Side-chain requirements for a nanobody against a Sel1 repeat protein

The binding site on the Sel1 repeat family protein of Pseudoxanthomonas winnipegensis poses a problem of mixed chemistry. Its largely helical surface sets aliphatic and aromatic side chains among carboxylates and arginines, so a binder must cover nonpolar patches without leaving charged groups cut off from water and unpaired. The binder considered here is a nanobody (VHH) of 113 residues. All structures and binding effects described below are predicted by computation, and none has been measured.

Target sequence: MYDALGRELLADRPRPMCTNTMTTKLKKSVGPYERAEREMSQAKPSLEKAYSYLIEAQSNFDPRADYALATWYLHGRFVRRNVRKSIRLLKSACDGKVPEACFDIAVLYETGVGVKKNPRRAAIYYLKAALLGEKSAANEVARCLYYGIGFSKDVVQARVWRASMSK

Starting nanobody: QVQLQESGGGLVQPGGSLRLSCAASGTLFSIFRMGWYRQAPGKERELVASITYRGNTKYAESVEGRFTISRDNVKNTLYLQMNSLKPEDTAMYYCRDPGELSWGQGTQVTVSS

Here is the predicted structure of the unmutated complex.
């Protein structure tokens, strides 16, 4: 659901959670996703154990697991490469508010890799990522507004978006 | 299948320079955001620099102005030019896709007086 400028409404933003990124280290209860991270951080990680932890995290509706599994299917890490499954997992992770997943989908639609090229849809996913805190996406939203890609051309809003990256 | 190979680390004096390289392969790898991360002894891994498909860069505050990330999409190679190195830059350096959980072997950078 988006406003007139294509921005996603933020009514469902979690509270009391302060961060929406996978890269921010917080002291949380140790769940299966964190166990997968720990296993993969060892000198000789077991991909089988990490995969099992990711599947458990996925069954517990942790969207970070969908994002990690999407990258494994995209690259054929431990599993046979499957681009279609990777894209489905990226979409699931993006729906679960993983900003990096939204950004990756935007790039896929912009380039036409694995999906039919769709610059309008790419712009919408860049906006989703930016609203979730992915600052690199704000620059892409600014570009899309400046050239009218997926949105009506709006140079003033493009400048607002570009200025938000410097802060 | 995507493989990441970091190289270019070593021992340097304070104020010195190093250029790290990361060779990557895979048909889809070149379109995603890539980053350099580092881990000093006893510390958690941190993002040093990232670069997107369209060349948008981001730097940790501690390295901005001294380090430059770049990529060569023809060679499928990621670079980190590190100038004005300080002892606090001593760490194992890794390149990776942000979604990837695996960490390669990395390349050691040691800045010692």
């Amino acid at each position: 659901m988006y406003d007139a400028l294509g921005r996603e409404l933020l009514a469902d933003r979690p509270r009391p959670m302060c961060t929406n990124t996978m890269t921010t280290k917080l002291k949380k209860s140790v769940g299966p996703y964190e166990r997968a991270e720990r296993e993969m951080s060892q000198a000789k990680p077991s991909l089988e154990k990490a995969y099992s932890y990711l599947i458990e995290a996925q069954s517990n509706f942790d969207p970070r697991a969908d994002y990690a599994l999407a990258t494994w299917y995209l690259h054929g890490r431990f599993v046979r490469r499957n681009v279609r499954k990777s894209i489905r997992l990226l979409k699931s992770a993006c729906d679960g508010k993983v900003p990096e997943a939204c950004f990756d989908i935007a790039v896929l639609y912009e380039t036409g890799v694995g999906v039919k090229k769709n610059p309008r849809r790419a712009a919408i996913y860049y906006l989703k990522a930016a609203l979730l805190g992915e600052k690199s996406a704000a620059n892409e939203v600014a570009r899309c507004l400046y050239y009218g890609i997926g949105f009506s051309k709006d140079v003033v809003q493009a400048r607002v978006w570009r200025a938000s990256m410097s802060k | 299948q995507v493989q990441l190979q970091e190289s270019g680390g070593g021992l340097v004096q304070p104020g010195g320079s190093l250029r790290l390289s990361c060779a990557a392969s895979g048909t889809l790898f070149s379109i995603f955001r890539m980053g350099w991360y580092r881990q000093a002894p006893g510390k958690e891994r941190e993002l040093v620099a990232s670069i997107t498909y369209r060349g948008n860069t981001k730097y940790a505050e501690s390295v901005e102005g001294r380090f430059t990330i770049s990529r060569d999409n023809v060679k499928n190679t990621l670079y980190l030019q590190m100038n004005s190195l300080k002892p606090e830059d001593t760490a194992m350096y890794y390149c990776r896709d942000p979604g990837e959980l695996s960490w390669g072997q990395g390349t050691q950078v040691t800045v010692s007086s």

Residues are numbered sequentially along each chain, without an antibody numbering scheme. In the starting model, the first binding loop, CDR1, lies against target residues including Leu74, Phe103 and Val107. CDR2 reaches target Glu110, Asn139 and Glu140, while CDR3 meets target Met40, Thr71 and Arg77. Each mutant is made from and compared with the working design, the best sequence up to that point.

1. Carrying Y53H, the complex is predicted to be more stable than that of the starting nanobody. Tyr53 in CDR2 rests on target Val107 and Thr111. Histidine keeps the Val107 contact, meets target Phe103 and hydrogen-bonds to target Glu110 and Tyr126. Its ring nitrogens plausibly suit this border between nonpolar and polar surface. Elsewhere, binder Arg33 gains a salt bridge to target Asp104, although binder Phe32 and Asn56 give up some contact. Y53H is carried forward.

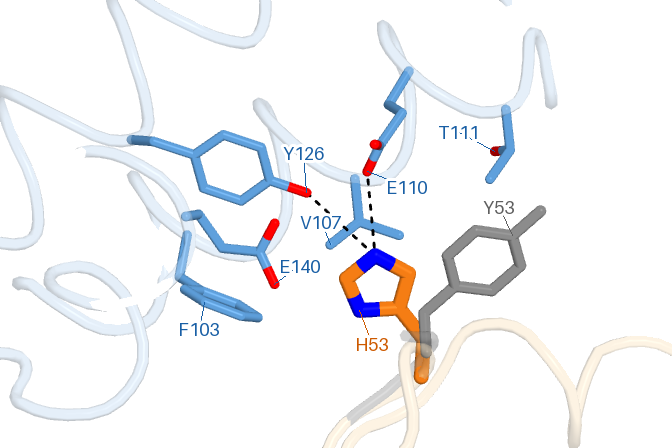
Y53H, with the old side chain in gray, the new one in orange, and target residues including Phe103, Val107, Glu110 and Tyr126 in blue. Throughout, dashed lines are the polar contacts of just the one model drawn; the text follows the consensus of the predictions, so the two can differ.

2. With R54K and N56S, the binder is predicted to hold the target far less firmly. In CDR2, Lys54 preserves the arginine's salt bridges to target Glu110 and Glu140, but no longer lies against target Arg143 while staying near its positive charge. Ser56 lacks even the light contact made by asparagine, and binder His53 loses its hydrogen bond to target Tyr126. Conserving charge seems insufficient in this loop, though neither mutation can be singled out. Both are discarded.

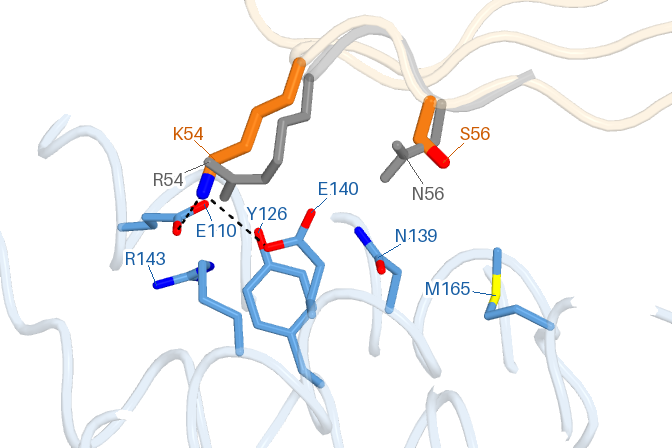
R54K and N56S with target Glu110, Tyr126, Asn139, Glu140 and Arg143.

3. Once T52F is introduced, the nanobody becomes a weaker binder in the model. Thr52 in CDR2 only grazes target Phe103 and Ser136, whereas phenylalanine packs against them. Binder Ser102 also gains contacts, but binder Arg54 stops packing against target Glu140. The larger ring may disturb its neighbours more than the added contact is worth, and Thr52 stays.

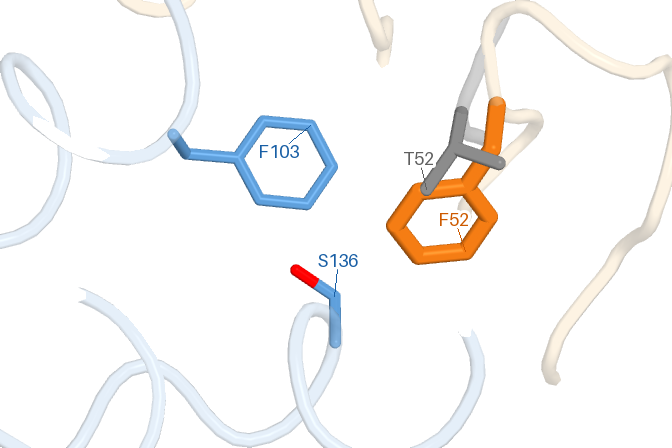
T52F beside target Phe103 and Ser136.

4. Together, N56H and G99K probably leave the nanobody binding less tightly, according to the prediction. His56 in CDR2 settles against target Asn139. In CDR3, Lys99 lies along target Tyr67 and Thr71 and pairs with target Asp104, but the glycine's backbone hydrogen bond to Thr71 disappears. That loss may outweigh the new salt bridge, although a cost from His56 cannot be excluded. Neither mutation is kept.

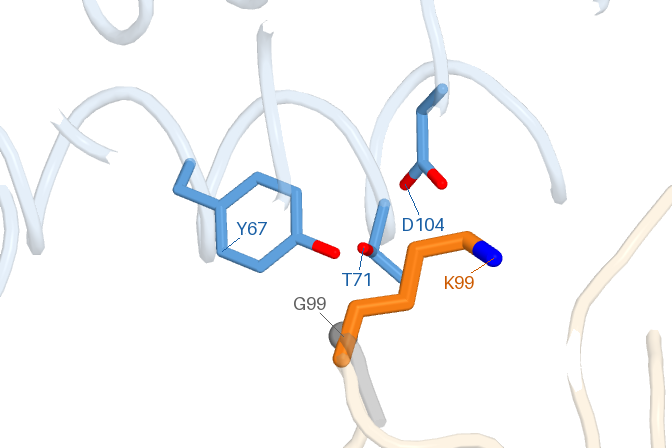
G99K with target Tyr67, Thr71 and Asp104.

5. Carrying T27N, the modelled complex appears about as stable as that of the working design. Neither threonine nor asparagine at this CDR1 position makes a lasting contact with the target, which is consistent with the exchange of small polar groups mattering little. Thr27 is retained.

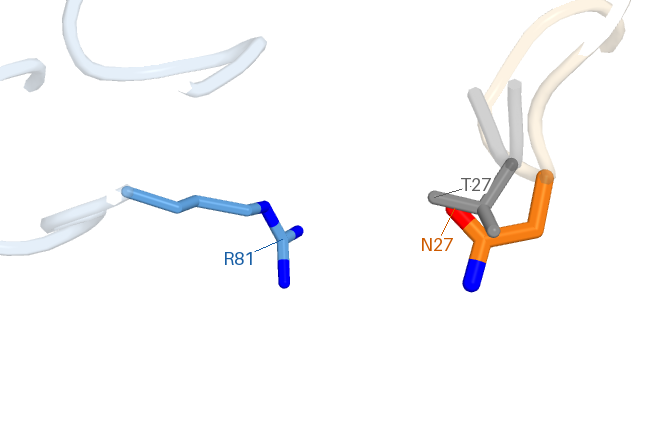
T27N with target Arg81.

6. With L28T and R33F, the binder is expected to hold the target much less firmly. In CDR1, Thr28 gives up the leucine's contact with target Leu74. Phe33 meets target Phe103, Glu134 and Ser136, but cannot reproduce the arginine's salt bridges to target Asp104 and Glu134. The nanobody shifts on the target, and its His53 loses the bond to target Tyr126. Leaving the carboxylates without a cation is a plausible cost, though it is confounded with L28T and the shift. The pair is dropped.

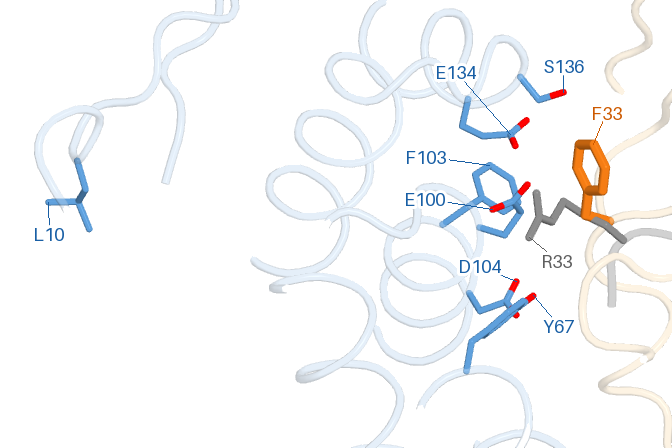
R33F among target Glu100, Phe103, Asp104, Glu134 and Ser136.

7. Once T27F and R54D are introduced, predicted binding becomes much weaker. Phe27 in CDR1 reaches target His75, while binder Leu28 leaves target Leu74. In CDR2, Asp54 forfeits the salt bridges to target Glu110 and Glu140 and places a negative charge near Glu140. Charge reversal is the likelier cause, although it is not tested alone. The working design is unchanged.

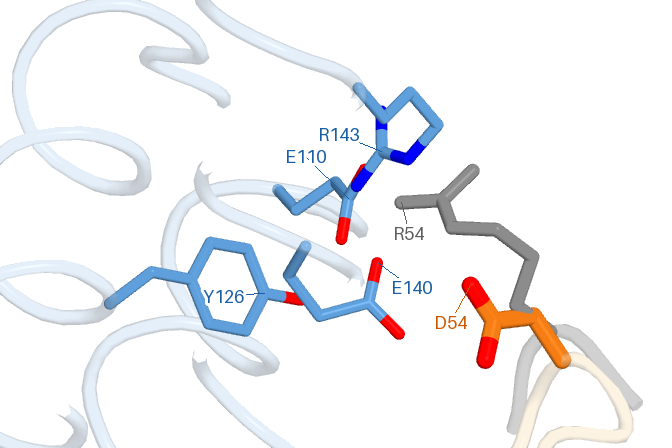
R54D with target Glu110, Tyr126, Glu140 and Arg143.

8. In the model, L101I and S102Q probably leave the nanobody binding about as tightly as before. Ile101 in CDR3 keeps the leucine's contacts with target Met40 and Leu54, and trades target Ala68 for Tyr33 and Ala36. Binder Gln102 stays against Met40 and adds a hydrogen bond to target Arg77, with no evident net benefit. The nonpolar pocket seems to accept either leucine or isoleucine. Neither mutation is adopted.

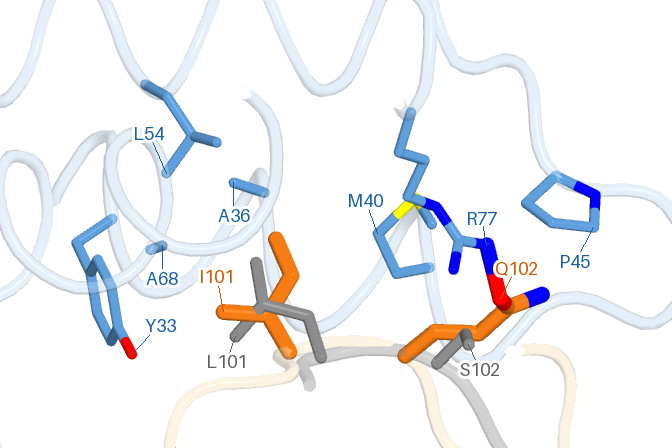
L101I and S102Q with target Tyr33, Ala36, Met40, Leu54, Ala68 and Arg77.

9. Carrying I31E and S102F, the complex is computed to be less stable than that of the working design. Ile31 in CDR1 covers target Thr111 and Val113, whereas glutamate only brushes target Val107 and Thr111. Phe102 in CDR3 retains target Met40 and also leans on target Arg77. A carboxylate is a poor match for the largely nonpolar patch facing position 31, which may account for the pair's result. Both mutations are set aside.

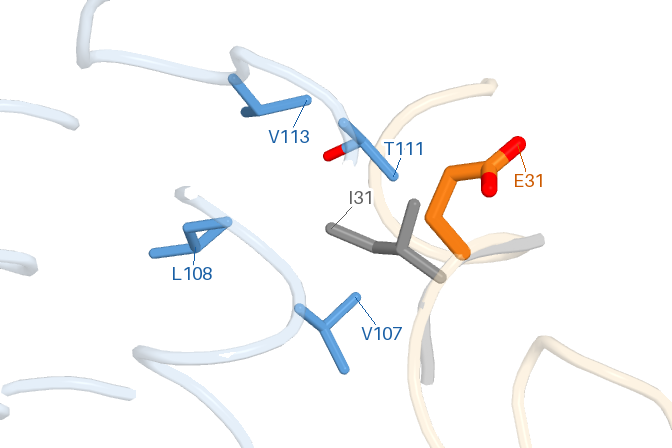
I31E facing target Val107, Leu108, Thr111 and Val113.

10. With R33T and P98R, the binder is predicted to hold the target more firmly. Thr33 in CDR1 surrenders the salt bridges to target Asp104 and Glu134. Arg98 in CDR3, replacing a proline that scarcely reaches target Tyr67, takes them over and packs against target Glu100. Binder Asp97 also gains a hydrogen bond to target His75, and binder Glu100 packs against target Arg77. The cation has in effect moved between loops, and may approach the acidic patch more comfortably from CDR3. Both mutations enter the working design.

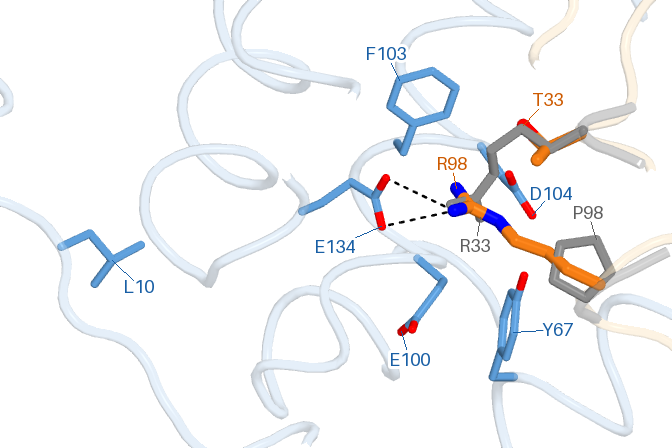
R33T and P98R with target Tyr67, Glu100, Phe103, Asp104 and Glu134.

11. Once T33L and G99A are introduced, the nanobody is expected to become a far weaker binder. Leu33 in CDR1 makes only glancing contacts. Ala99 in CDR3 touches target Tyr67 but lacks the backbone hydrogen bond to target Thr71, and binder His53 and Asp97 lose contact with target Phe103 and His75, respectively. Lysine removed the same backbone bond in mutant 4, suggesting that this close approach needs glycine, though neither replacement is tested alone. The pair is not kept.

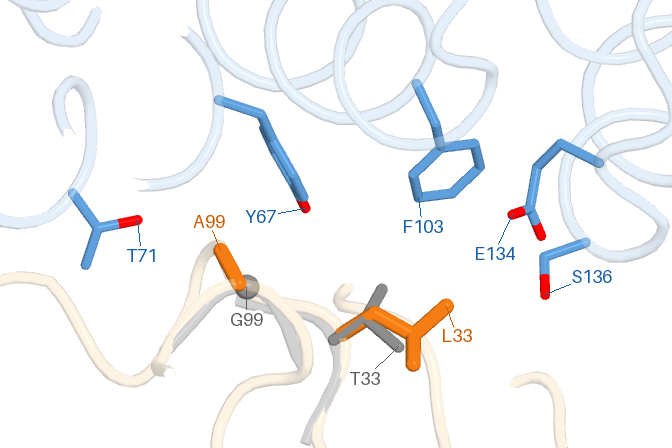
T33L and G99A with target Tyr67, Thr71, Phe103, Glu134 and Ser136.

12. T57A probably leaves predicted binding just as tight. This CDR2 position has no persistent target contact with either side chain. The hydrogen bond from binder Asp97 to target His75 is lost, which suggests that it contributes little by itself. Thr57 remains.

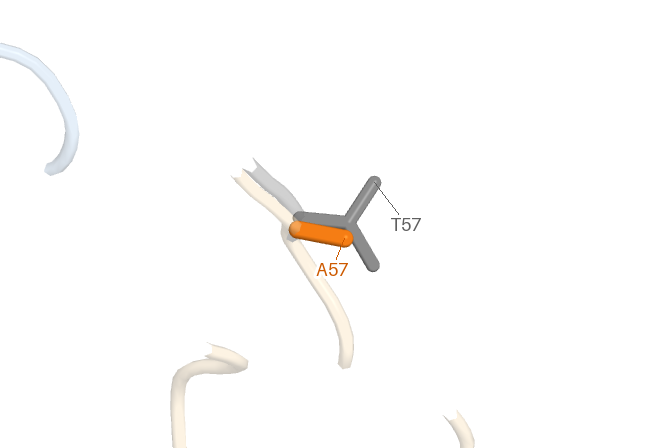
T57A, with no target residue near enough to be drawn.

13. Carrying R98K, the modelled complex appears less stable than that of the working design. Arg98 in CDR3 bridges target Asp104 and Glu134, whereas lysine makes only marginal contact with Glu134. The backbone bond from binder Gly99 to target Thr71 also goes. Because charge is conserved, this single mutation points to the reach and broad hydrogen-bonding edge of the guanidinium group as the useful features. Arg98 is retained.

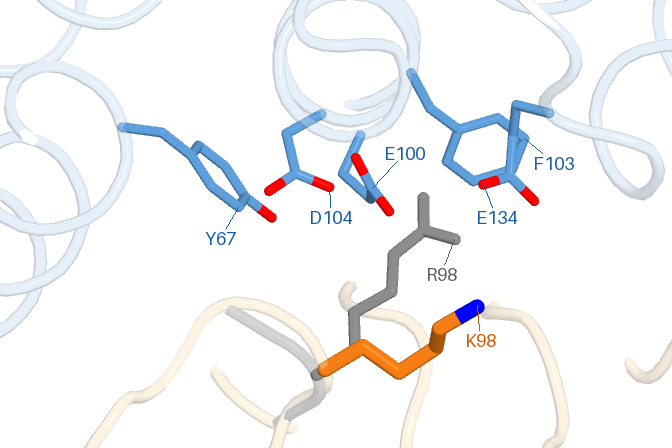
R98K with target Glu100, Asp104 and Glu134.

14. With R98S and L101V, the binder is computed to hold the target far less firmly. Ser98 in CDR3 hydrogen-bonds to target Tyr67 but abandons the acidic patch. The shorter Val101 keeps target Met40 and Ala68, loses target Leu54 and meets target Glu37 and Trp72. Given mutant 13, the missing arginine probably explains at least part of the decline, and the valine may add to it. Both are discarded.

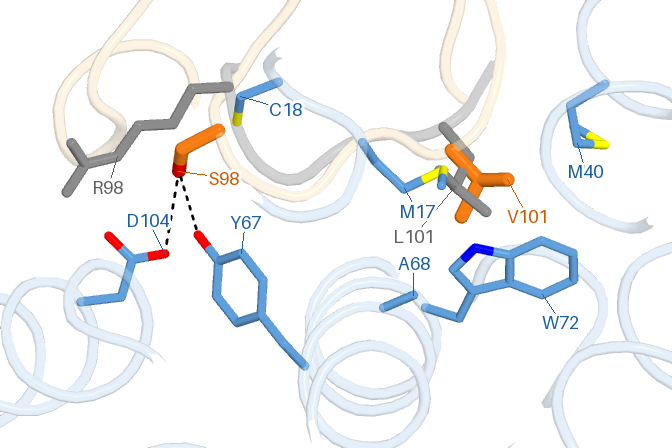
R98S and L101V with target Met40, Tyr67, Ala68, Trp72 and Asp104.

15. Once N56L is introduced, the nanobody becomes neither a tighter nor a weaker binder in the prediction. Asn56 in CDR2 lightly touches target Asn139 and Glu140, while leucine packs against target Ser136 and Asn139. Binder Arg98 gains some packing too. The extra contacts bring no clear return, perhaps because the leucine covers polar surface. Asn56 stays.

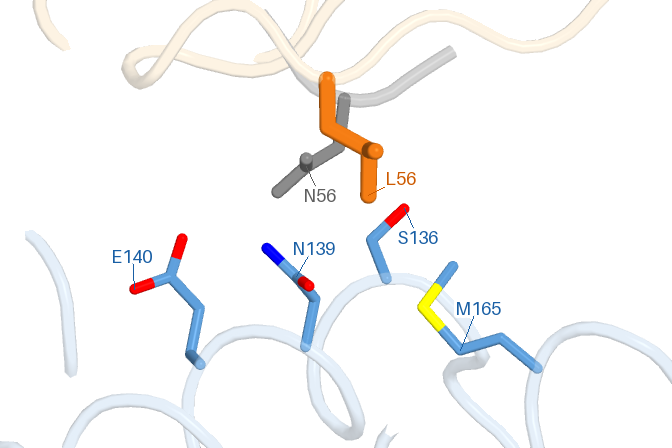
N56L near target Ser136, Asn139 and Glu140.

16. Together, L28D and F32L probably leave the nanobody binding more tightly, as modelled. Both CDR1 positions lose contact with target Leu74: Asp28 only skims target Val113, and Leu32 keeps just target His75. Elsewhere, binder Thr27 hydrogen-bonds to His75, binder Glu100 hydrogen-bonds to target Trp72, and binder Leu101 reaches target Ala36. The mutated residues' own contacts do not explain the gain, but reduced bulk may let the loops seat better. Both mutations are carried forward.

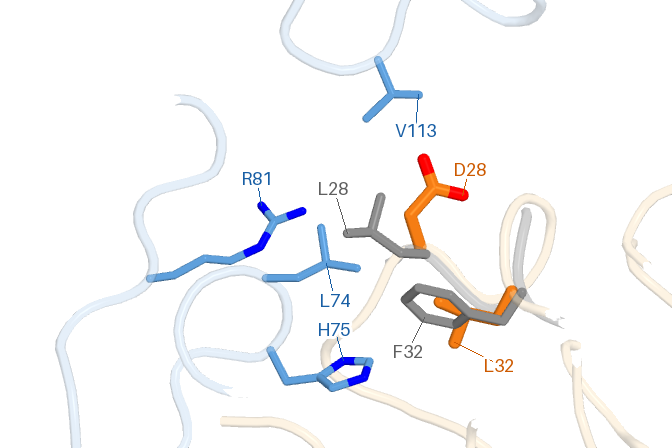
L28D and F32L with target Leu74, His75, Arg81 and Val113.

17. Carrying N56L and R98F, the complex is predicted to be far less stable than that of the working design. The nanobody cannot be placed reliably on the target, so no new contacts can be assigned. Phenylalanine cannot form the salt bridges of Arg98 in CDR3, and N56L alone was neutral earlier, making R98F the likelier cause. However, Asn56 in CDR2 now hydrogen-bonds to target Glu140, so its loss may also matter. Neither mutation is kept.

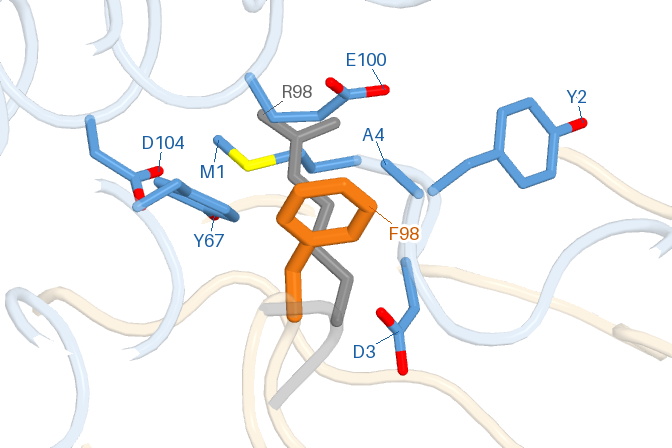
R98F with target residues including Tyr67, Glu100 and Asp104.

The best design overall is mutant 16, which combines L28D, F32L, R33T, Y53H and P98R. It is predicted to bind far better than the starting nanobody, and its interface is modelled with confidence.

Final nanobody: QVQLQESGGGLVQPGGSLRLSCAASGTDFSILTMGWYRQAPGKERELVASITHRGNTKYAESVEGRFTISRDNVKNTLYLQMNSLKPEDTAMYYCRDRGELSWGQGTQVTVSS

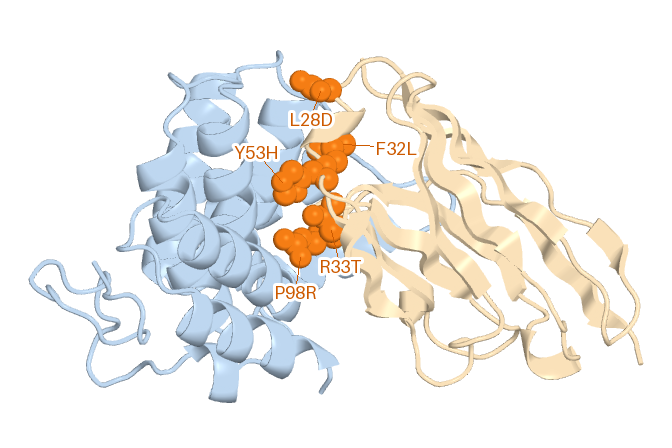
The whole final complex, with the target in pale blue, the binder in pale orange and side chains that differ from the start as orange spheres.

Against this target, the predictions favor an arginine at each acidic patch: binder Arg98 for target Asp104 and Glu134, and binder Arg54 for target Glu110 and Glu140. Arg98 is favored in company with a small threonine at binder position 33. At binder position 53, histidine combines ring packing against target Phe103 and Val107 with hydrogen bonds to target Glu110 and Tyr126.

Aliphatic side chains suit the nonpolar patches, with binder Ile31 on target Val107, Thr111 and Val113, and leucine or isoleucine at binder position 101 against target Met40 and Leu54. Binder Gly99 allows a backbone bond to target Thr71, and binder Glu100 engages target Trp72 and Arg77. In CDR1, Asp28 and Leu32 are favored as a pair.

The predictions argue against replacing binder Arg98, even with lysine, and against a bulky ring at binder position 52. On the weaker evidence of paired mutations, they also disfavor acidic residues at binder positions 31 and 54, lysine at 54 and a side chain at 99. Added contact alone is a poor guide at this site, where modelled binding seems to depend more on keeping the arginine salt bridges and the backbone hydrogen bond in place.